The starting design is a 63-residue helical minibinder that sits against a PAS domain-containing protein from Steroidobacteraceae.

Target sequence: MVNDLADPRPVYIIDARDRIVFVNPAWSRFMAPARGHGPGLSEVLGRPIWNRIPEGVVRQLWELLYARVRAAGGSVFVPTRADRVDERRLIDIELTPLADGSIRHVCEPVWSEARPAVALLDPAYPRDERSLRCCMWCRRIQVRLGAWEEIEDAQQTLAIAAESSLPRLEPGACSTCKQSLLKTFPARVA

Starting design: GLEEEIEELRERIKELNERYGVEGLQKLHKAGNPEKFFEVHDAMREAEYALRMALKERERRRQ

The predicted pose of the binder on its target:
Amino acid sequence: MVNDLADPRPVYIIDARDRIVFVNPAWSRFMAPARGHGPGLSEVLGRPIWNRIPEGVVRQLWELLYARVRAAGGSVFVPTRADRVDERRLIDIELTPLADGSIRHVCEPVWSEARPAVALLDPAYPRDERSLRCCMWCRRIQVRLGAWEEIEDAQQTLAIAAESSLPRLEPGACSTCKQSLLKTFPARVA
Amino acid sequence: GLEEEIEELRERIKELNERYGVEGLQKLHKAGNPEKFFEVHDAMREAEYALRMALKERERRRQ
């Protein structure tokens, strides 16, 4: 049964030109920050998904996934940390091609866990000119070349937990998530 | 046949959930053992997707 509007899981659909053409209420609730309001529909509907995914390796990996899903006609599953400031969350995003070249995204919750708020993820916290790479799939922070740590550990390693301003987070892909995504192909049917 | 395949997939999913579960996946992901996390995740999703497809085929045959 495909009743995306009533699905309790976040659902969004892009068309063949990668424009967002559908989001459901669960998506709107999921995208809302811990406090405040999420993006309005006019900011989202009809706009390219790429407005929300900046140039670089992260966009290239999503483009690859979309091309594979469209070419193969089956689903792929992308485990993704979608943390809030005070909540660790893992979702599994199922990408399913539709006959018209659209792709349905369904975000299945896997686990969630409350945690003390981490300022590094708070968009309202003051930022300076420094930047840190954050893997967009596992949410680990690059603390040095080839080394990625959970956000809380990274704050300790970098000695930034108590600072009055913090580095900006720049989207990235750790080597492990990148390798996993490069090997991600539509699931086989038994 | 198809019913045997469905039962095998149900048992495989049950075994994976009993061995790892949500807490197991969480620990693998958080402990920095991402290779094992993806191995388990991919096995679970492959079995779950195959089950979903097999159930759809069974429904088709019953119509």
């Amino acid at each position: 049964m495909v009743n995306d509007l009533a699905d309790p899981r976040p659902v969004y659909i892009i068309d063949a030109r990668d424009r967002i053409v559908f989001v459901n209420p669960a998506w709107s609730r999921f995208m809302a920050p811990a406090r405040g309001h999420g993006p309005g529909l006019s900011e989202v509907l009809g706009r390219p998904i790429w407005n929300r995914i900046p140039e670089g390796v992260v966009r290239q990996l999503w483009e690859l996934l979309y091309a594979r899903v469209r070419a193969a006609g089956g689903s792929v599953f992308v485990p993704t940390r979608a943390d809030r400031v005070d909540e660790r969350r893992l979702i599994d995003i199922e990408l399913t091609p539709l006959a018209d070249g659209s792709i349905r995204h369904v975000c299945e919750p896997v686990w969630s866990e409350a945690r003390p708020a981490v300022a590094l993820l708070d968009p309202a916290y003051p930022r300076d000119e420094r930047s840190l790479r954050c893997c967009m799939w596992c949410r680990r922070i690059q603390v040095r070349l080839g080394a990625w740590e959970e956000i809380e550990d990274a704050q300790q390693t970098l000695a930034i937990a108590a600072e009055s301003s913090l580095p900006r987070l720049e989207p990235g892909a750790c080597s492990t998530c990148k390798q996993s995504l490069l090997k991600t192909f539509p699931a086989r049917v038994a | 046949g198809l019913e045997e395949e469905i039962e095998e997939l149900r048992e495989r999913i049950k075994e994976l959930n009993e061995r790892y579960g949500v807490e197991g996946l969480q620990k693998l992901h958080k402990a920095g053992n991402p290779e094992k996390f993806f191995e388990v995740h991919d096995a679970m999703r492959e079995a779950e997707y195959a089950l979903r497809m097999a159930l759809k085929e069974r429904e088709r045959r019953r119509q």

All structures here are modelled, and every effect on binding is a computed estimate that has not been tested experimentally.

On binder helix 2, V22 and Q26 rest against target W111, Q26 and K30 make polar contacts with target E113, and H29 reaches target R81. Helix 3 lays F37, H41, R45, Y49 and R52 across the target's strands, while its P34 and F38 meet a target helix around T176 and its M53 touches target V189. This design is the current lead until a mutant outranks it.

## Mutant 1: Y49S

The predicted interface of Y49S with the target is worse than that of the current lead. Binder Y49, on helix 3, lies against target S75, F77 and A187. Serine is probably too short to cover that patch, though the mutant cannot be placed reliably on the target. Y49 stays.

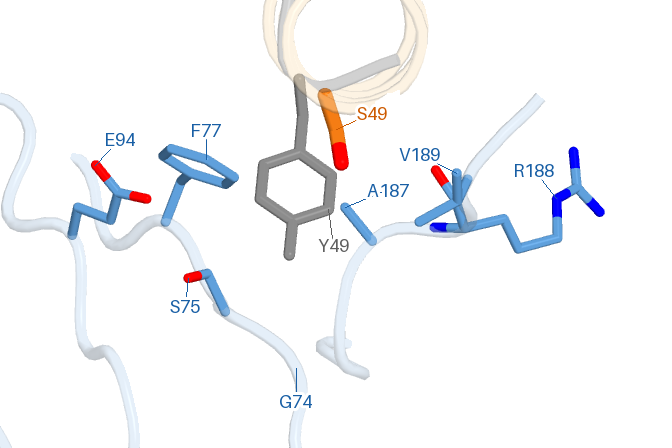
Y49S laid onto the lead's pose, with the old side chain gray, the new one orange and target residues, including S75, F77 and A187, blue. In every panel, a dashed line is a polar contact in that particular model; the text goes by what most predictions agree on, which may be fewer bonds.

## Mutant 2: Y49H

In the prediction, Y49H seems to hurt binding. Histidine keeps an aromatic ring, but a smaller and more polar one, which may cover target F77 and A187 less well than tyrosine does. No dependable pose emerges to confirm this, and the mutation is dropped.

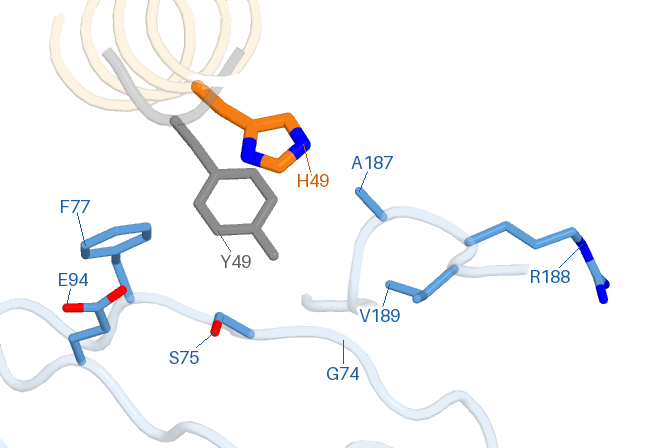
Y49H beside target S75, F77 and A187.

## Mutant 3: H29V

The H29V mutant's modelled grip on the target is looser than the lead's. Binder H29, on helix 2, hydrogen-bonds to target R81, nestles among R81, L90, W111 and C138, and has a backbone hydrogen bond with R140. The mutant's placement is uncertain, but valine has neither a flat ring nor polar side-chain atoms, so it probably sacrifices both packing and the bond to R81. H29 is kept.

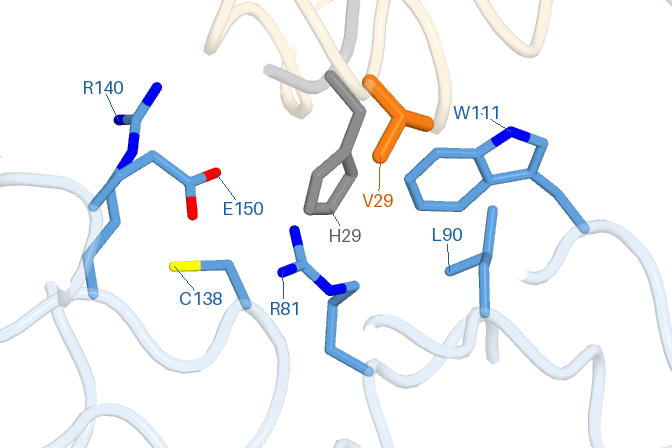
H29V among target R81, L90, W111, C138 and R140.

## Mutant 4: F38V

According to the prediction, F38V makes the binder worse at holding the target. From helix 3, binder F38 spans target P79, on a strand, and T176 and S180, on a helix. Valine is also hydrophobic but probably cannot bridge that distance. Its own contacts are unresolved, and the lead is unchanged.

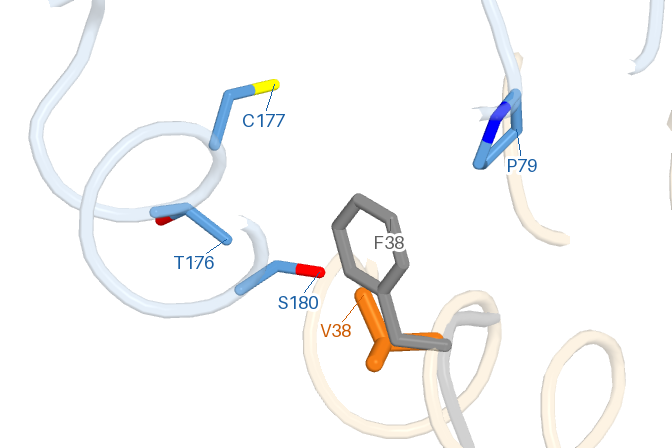
F38V superimposed on the lead's pose near target P79, T176, C177 and S180.

## Mutant 5: R52Y

R52Y is expected to form a poorer interface than the current lead. Binder R52, on helix 3, makes a salt bridge with target E94. The mutant has no trustworthy pose, but neutral tyrosine cannot supply that charge pairing, which is a plausible reason for the decline. R52 stays.

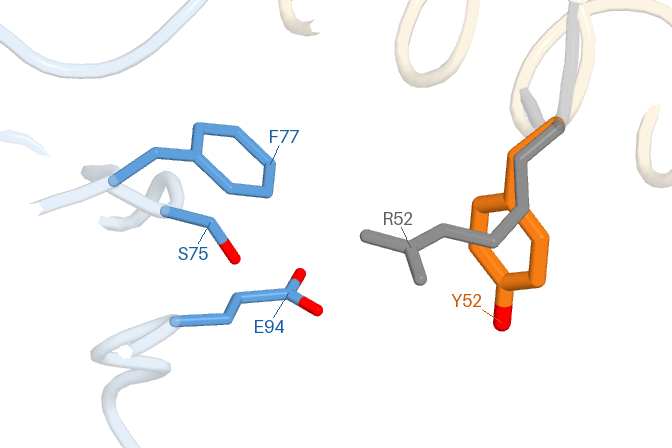
R52Y laid onto the lead's pose beside target S75, F77 and E94.

## Mutant 6: F38I

F38I appears to weaken modelled binding. Isoleucine offers more hydrophobic bulk than valine, yet it too leaves the binder without a settled placement. Both branch close to the backbone and lack a ring, which suggests that the surface formed by target P79, T176 and S180 suits a broad side chain with longer reach. The mutation is dropped.

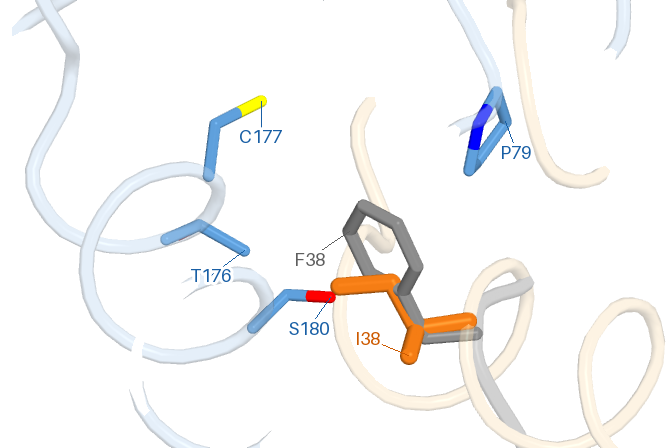
F38I overlaid on the lead's pose with target P79, T176, C177 and S180.

## Mutant 7: R45K

The R45K mutant's predicted grip is far tighter than the lead's. At this helix 3 position, lysine does what arginine did: it lies against target F77 and D92 and forms a salt bridge with D92. The new contact is a helical turn away, where binder H41 now also meets F77.

The slimmer lysine may let the helix settle more closely while keeping its charge partner, although the contacts do not fully explain so large a gain. R45K is carried forward in the new lead.

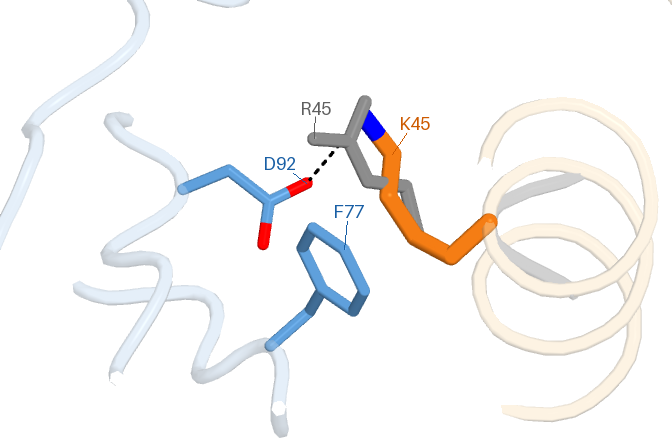
R45K beside target F77 and D92.

## Mutant 8: Y49K

The prediction has Y49K making the binder far worse at holding the target. A flexible, charged chain replaces the ring that covered target S75, F77 and A187, and no reliable pose results. Acidic target E94 is nearby, but any attraction to it apparently cannot make up for the lost ring. The lead keeps Y49.

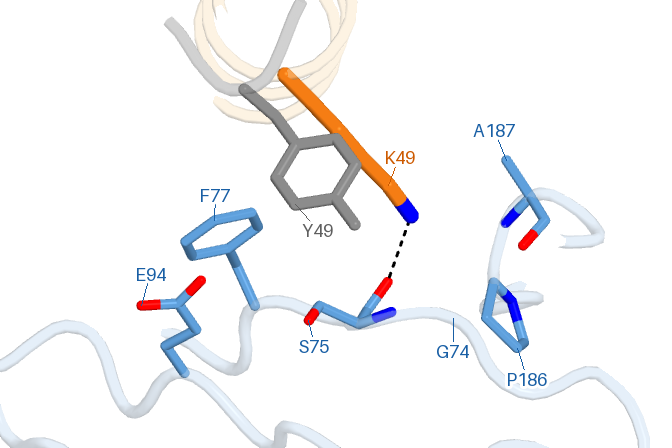
Y49K near target S75, F77, E94 and A187.

## Mutant 9: K45I

The computed interface for K45I is far worse than that of the current lead. Binder K45 offers a hydrocarbon stem to pack against target F77 and a positive tip to pair with D92. Isoleucine is shorter and uncharged, so losing the salt bridge is a likely cause, though the mutant's position on the target is unclear. K45 stays.

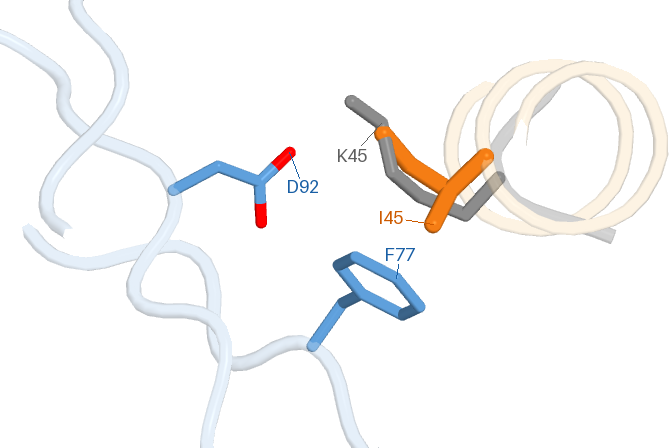
K45I superimposed on the lead's pose at target F77 and D92.

## Mutant 10: L25K

L25K seems to hurt predicted binding badly. Binder L25, on helix 2, only grazes target V110 and W111, and the lysine mutant cannot be placed with confidence. Such light contact does not explain the size of the loss. A charge may be unwelcome beside this hydrophobic patch, or leucine may support the binder's own fold. L25 is retained.

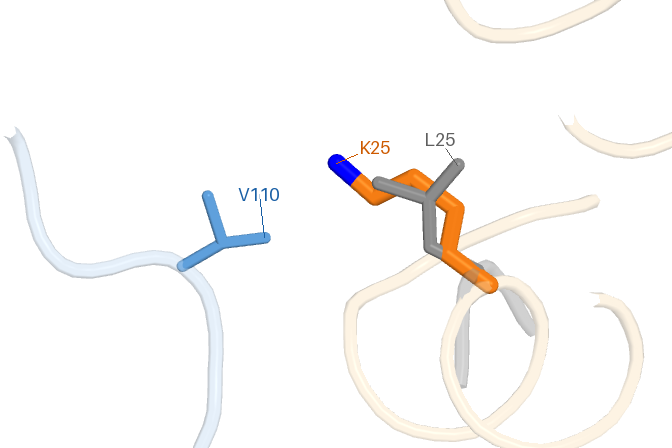
L25K next to target V110.

## Mutant 11: F38W

The F38W mutant is expected to grip the target more tightly than the lead does. In the current lead, binder F38 touches target P79, T176, C177 and S180. Tryptophan keeps P79, C177 and S180, gives up T176 and reaches L181. Elsewhere, binder H29 loses its contact with target L90.

The larger ring system probably fills the space between target strand and helix more fully, consistent with the poorer showing of valine and isoleucine. F38W joins R45K in the lead.

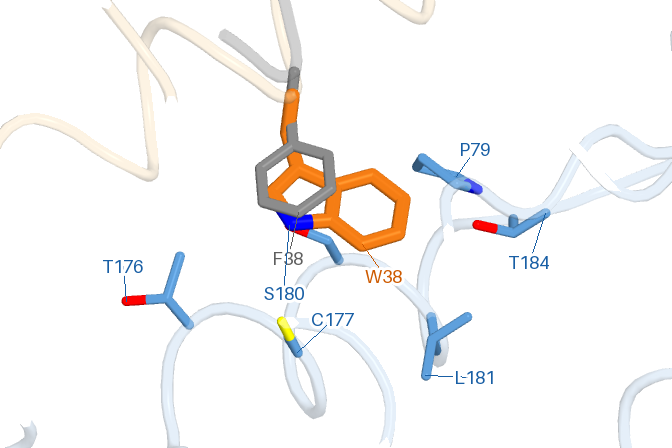
F38W among target P79, T176, C177, S180 and L181.

## Mutant 12: E46M

According to the model, E46M leaves the binder much less able to hold the target. Binder E46, on helix 3, has no persistent target contact, and the mutant has no dependable pose, so contacts do not explain the result. Glutamate might matter for helix stability or charge balance. The mutation is dropped.

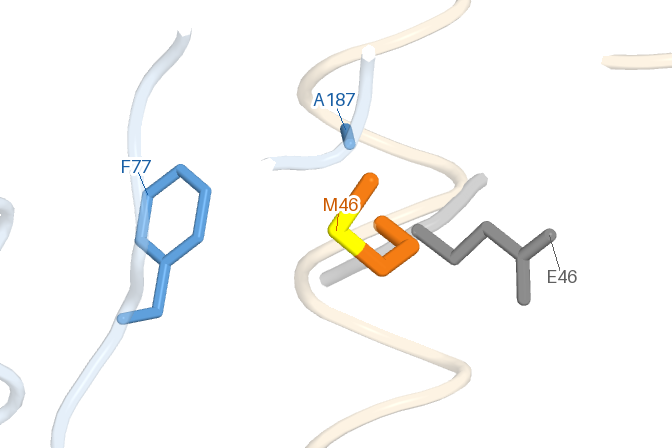
E46M laid onto the lead's pose near target F77 and A187.

## Mutant 13: L25R

The predicted interface for L25R is far poorer than the current lead's. Where leucine brushes target V110 and W111, arginine finds no lasting partner. Both positively charged replacements fare badly, which suggests that this position prefers a nonpolar side chain, perhaps for reasons internal to the binder. L25 stays.

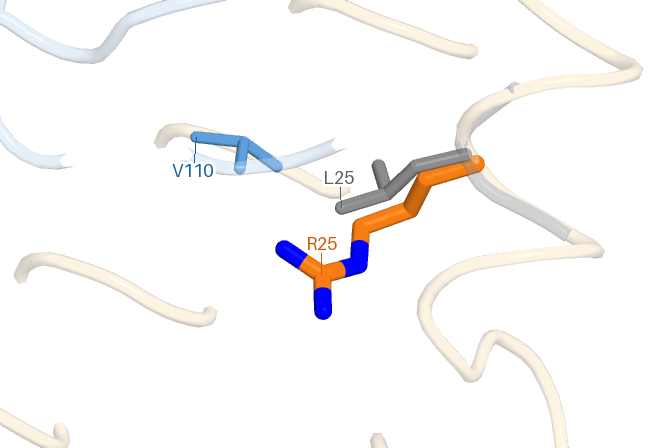
L25R beside target V110.

## Mutant 14: P34L

P34L seems to help binding in the model. Binder P34, early in helix 3, touches target T176. Leucine keeps that contact and extends to C138 on a target loop, while binder V22 gains a contact with target V110. The longer hydrophobic side chain plausibly fills space that proline leaves open. P34L is added to the lead.

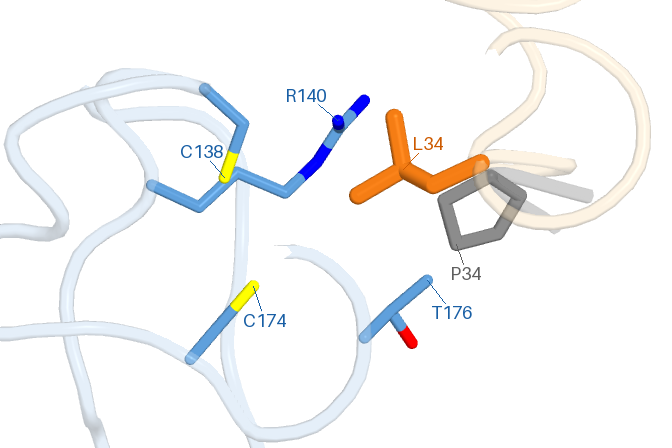
P34L with target C138, R140, C174 and T176.

## Mutant 15: Y49H

Made this time on the updated lead, Y49H loosens the predicted grip. In this background, binder Y49 hydrogen-bonds to the backbone of target S75 as well as lying against S75, F77 and A187. Histidine retains only the contact with F77. This supports the inference that tyrosine's length and hydroxyl group let it engage the loops beside that ring. Y49 is kept.

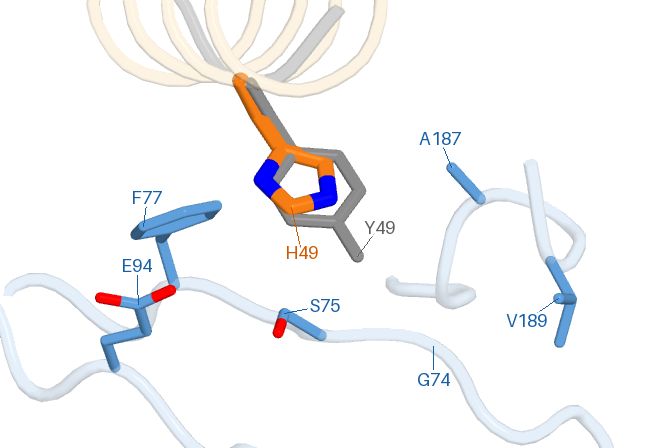
Y49H near target S75, F77, A187 and V189.

## The resulting design

The best design overall carries P34L, F38W and R45K. It ranks far above the start in predicted binding, and its interface is modelled with confidence.

Final sequence: GLEEEIEELRERIKELNERYGVEGLQKLHKAGNLEKFWEVHDAMKEAEYALRMALKERERRRQ

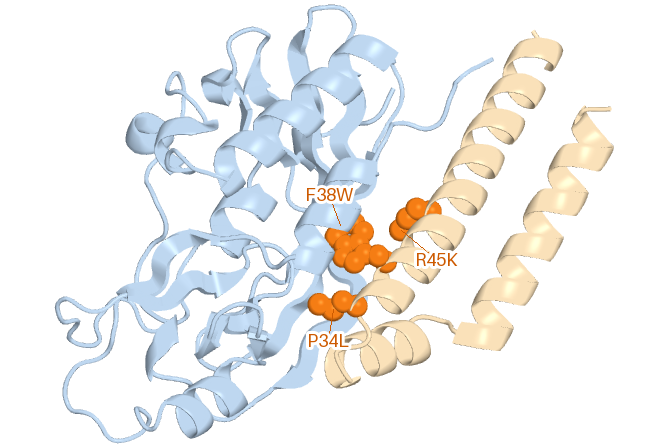
The whole final complex, with the target pale blue, the binder pale orange and the side chains changed by P34L, F38W and R45K as orange spheres.

## What the target wants

The predictions favor large, well-fitted side chains along binder helix 3. Leucine at position 34 reaches target C138 and T176, tryptophan at 38 spans target P79 and the helix bearing L181, and tyrosine at 49 covers target F77 and the neighbouring loops. They also favor positive charges opposite the target's acidic strand residues: lysine at 45 for D92, where it does much better than arginine, and arginine at 52 for E94.

On helix 2, they favor histidine at 29, which combines packing with a hydrogen bond to target R81. Binder V22, Q26, K30, F37 and H41 also carry the modelled interface, but no mutant tests their preferences.

The changes to avoid, by these predictions, are small branched residues at 29 or 38, serine, histidine or lysine at 49, and neutral replacements like those tried at 45 and 52. Positions with little target contact need care too: a positive charge at 25 or methionine in place of E46 sharply lowers expected binding.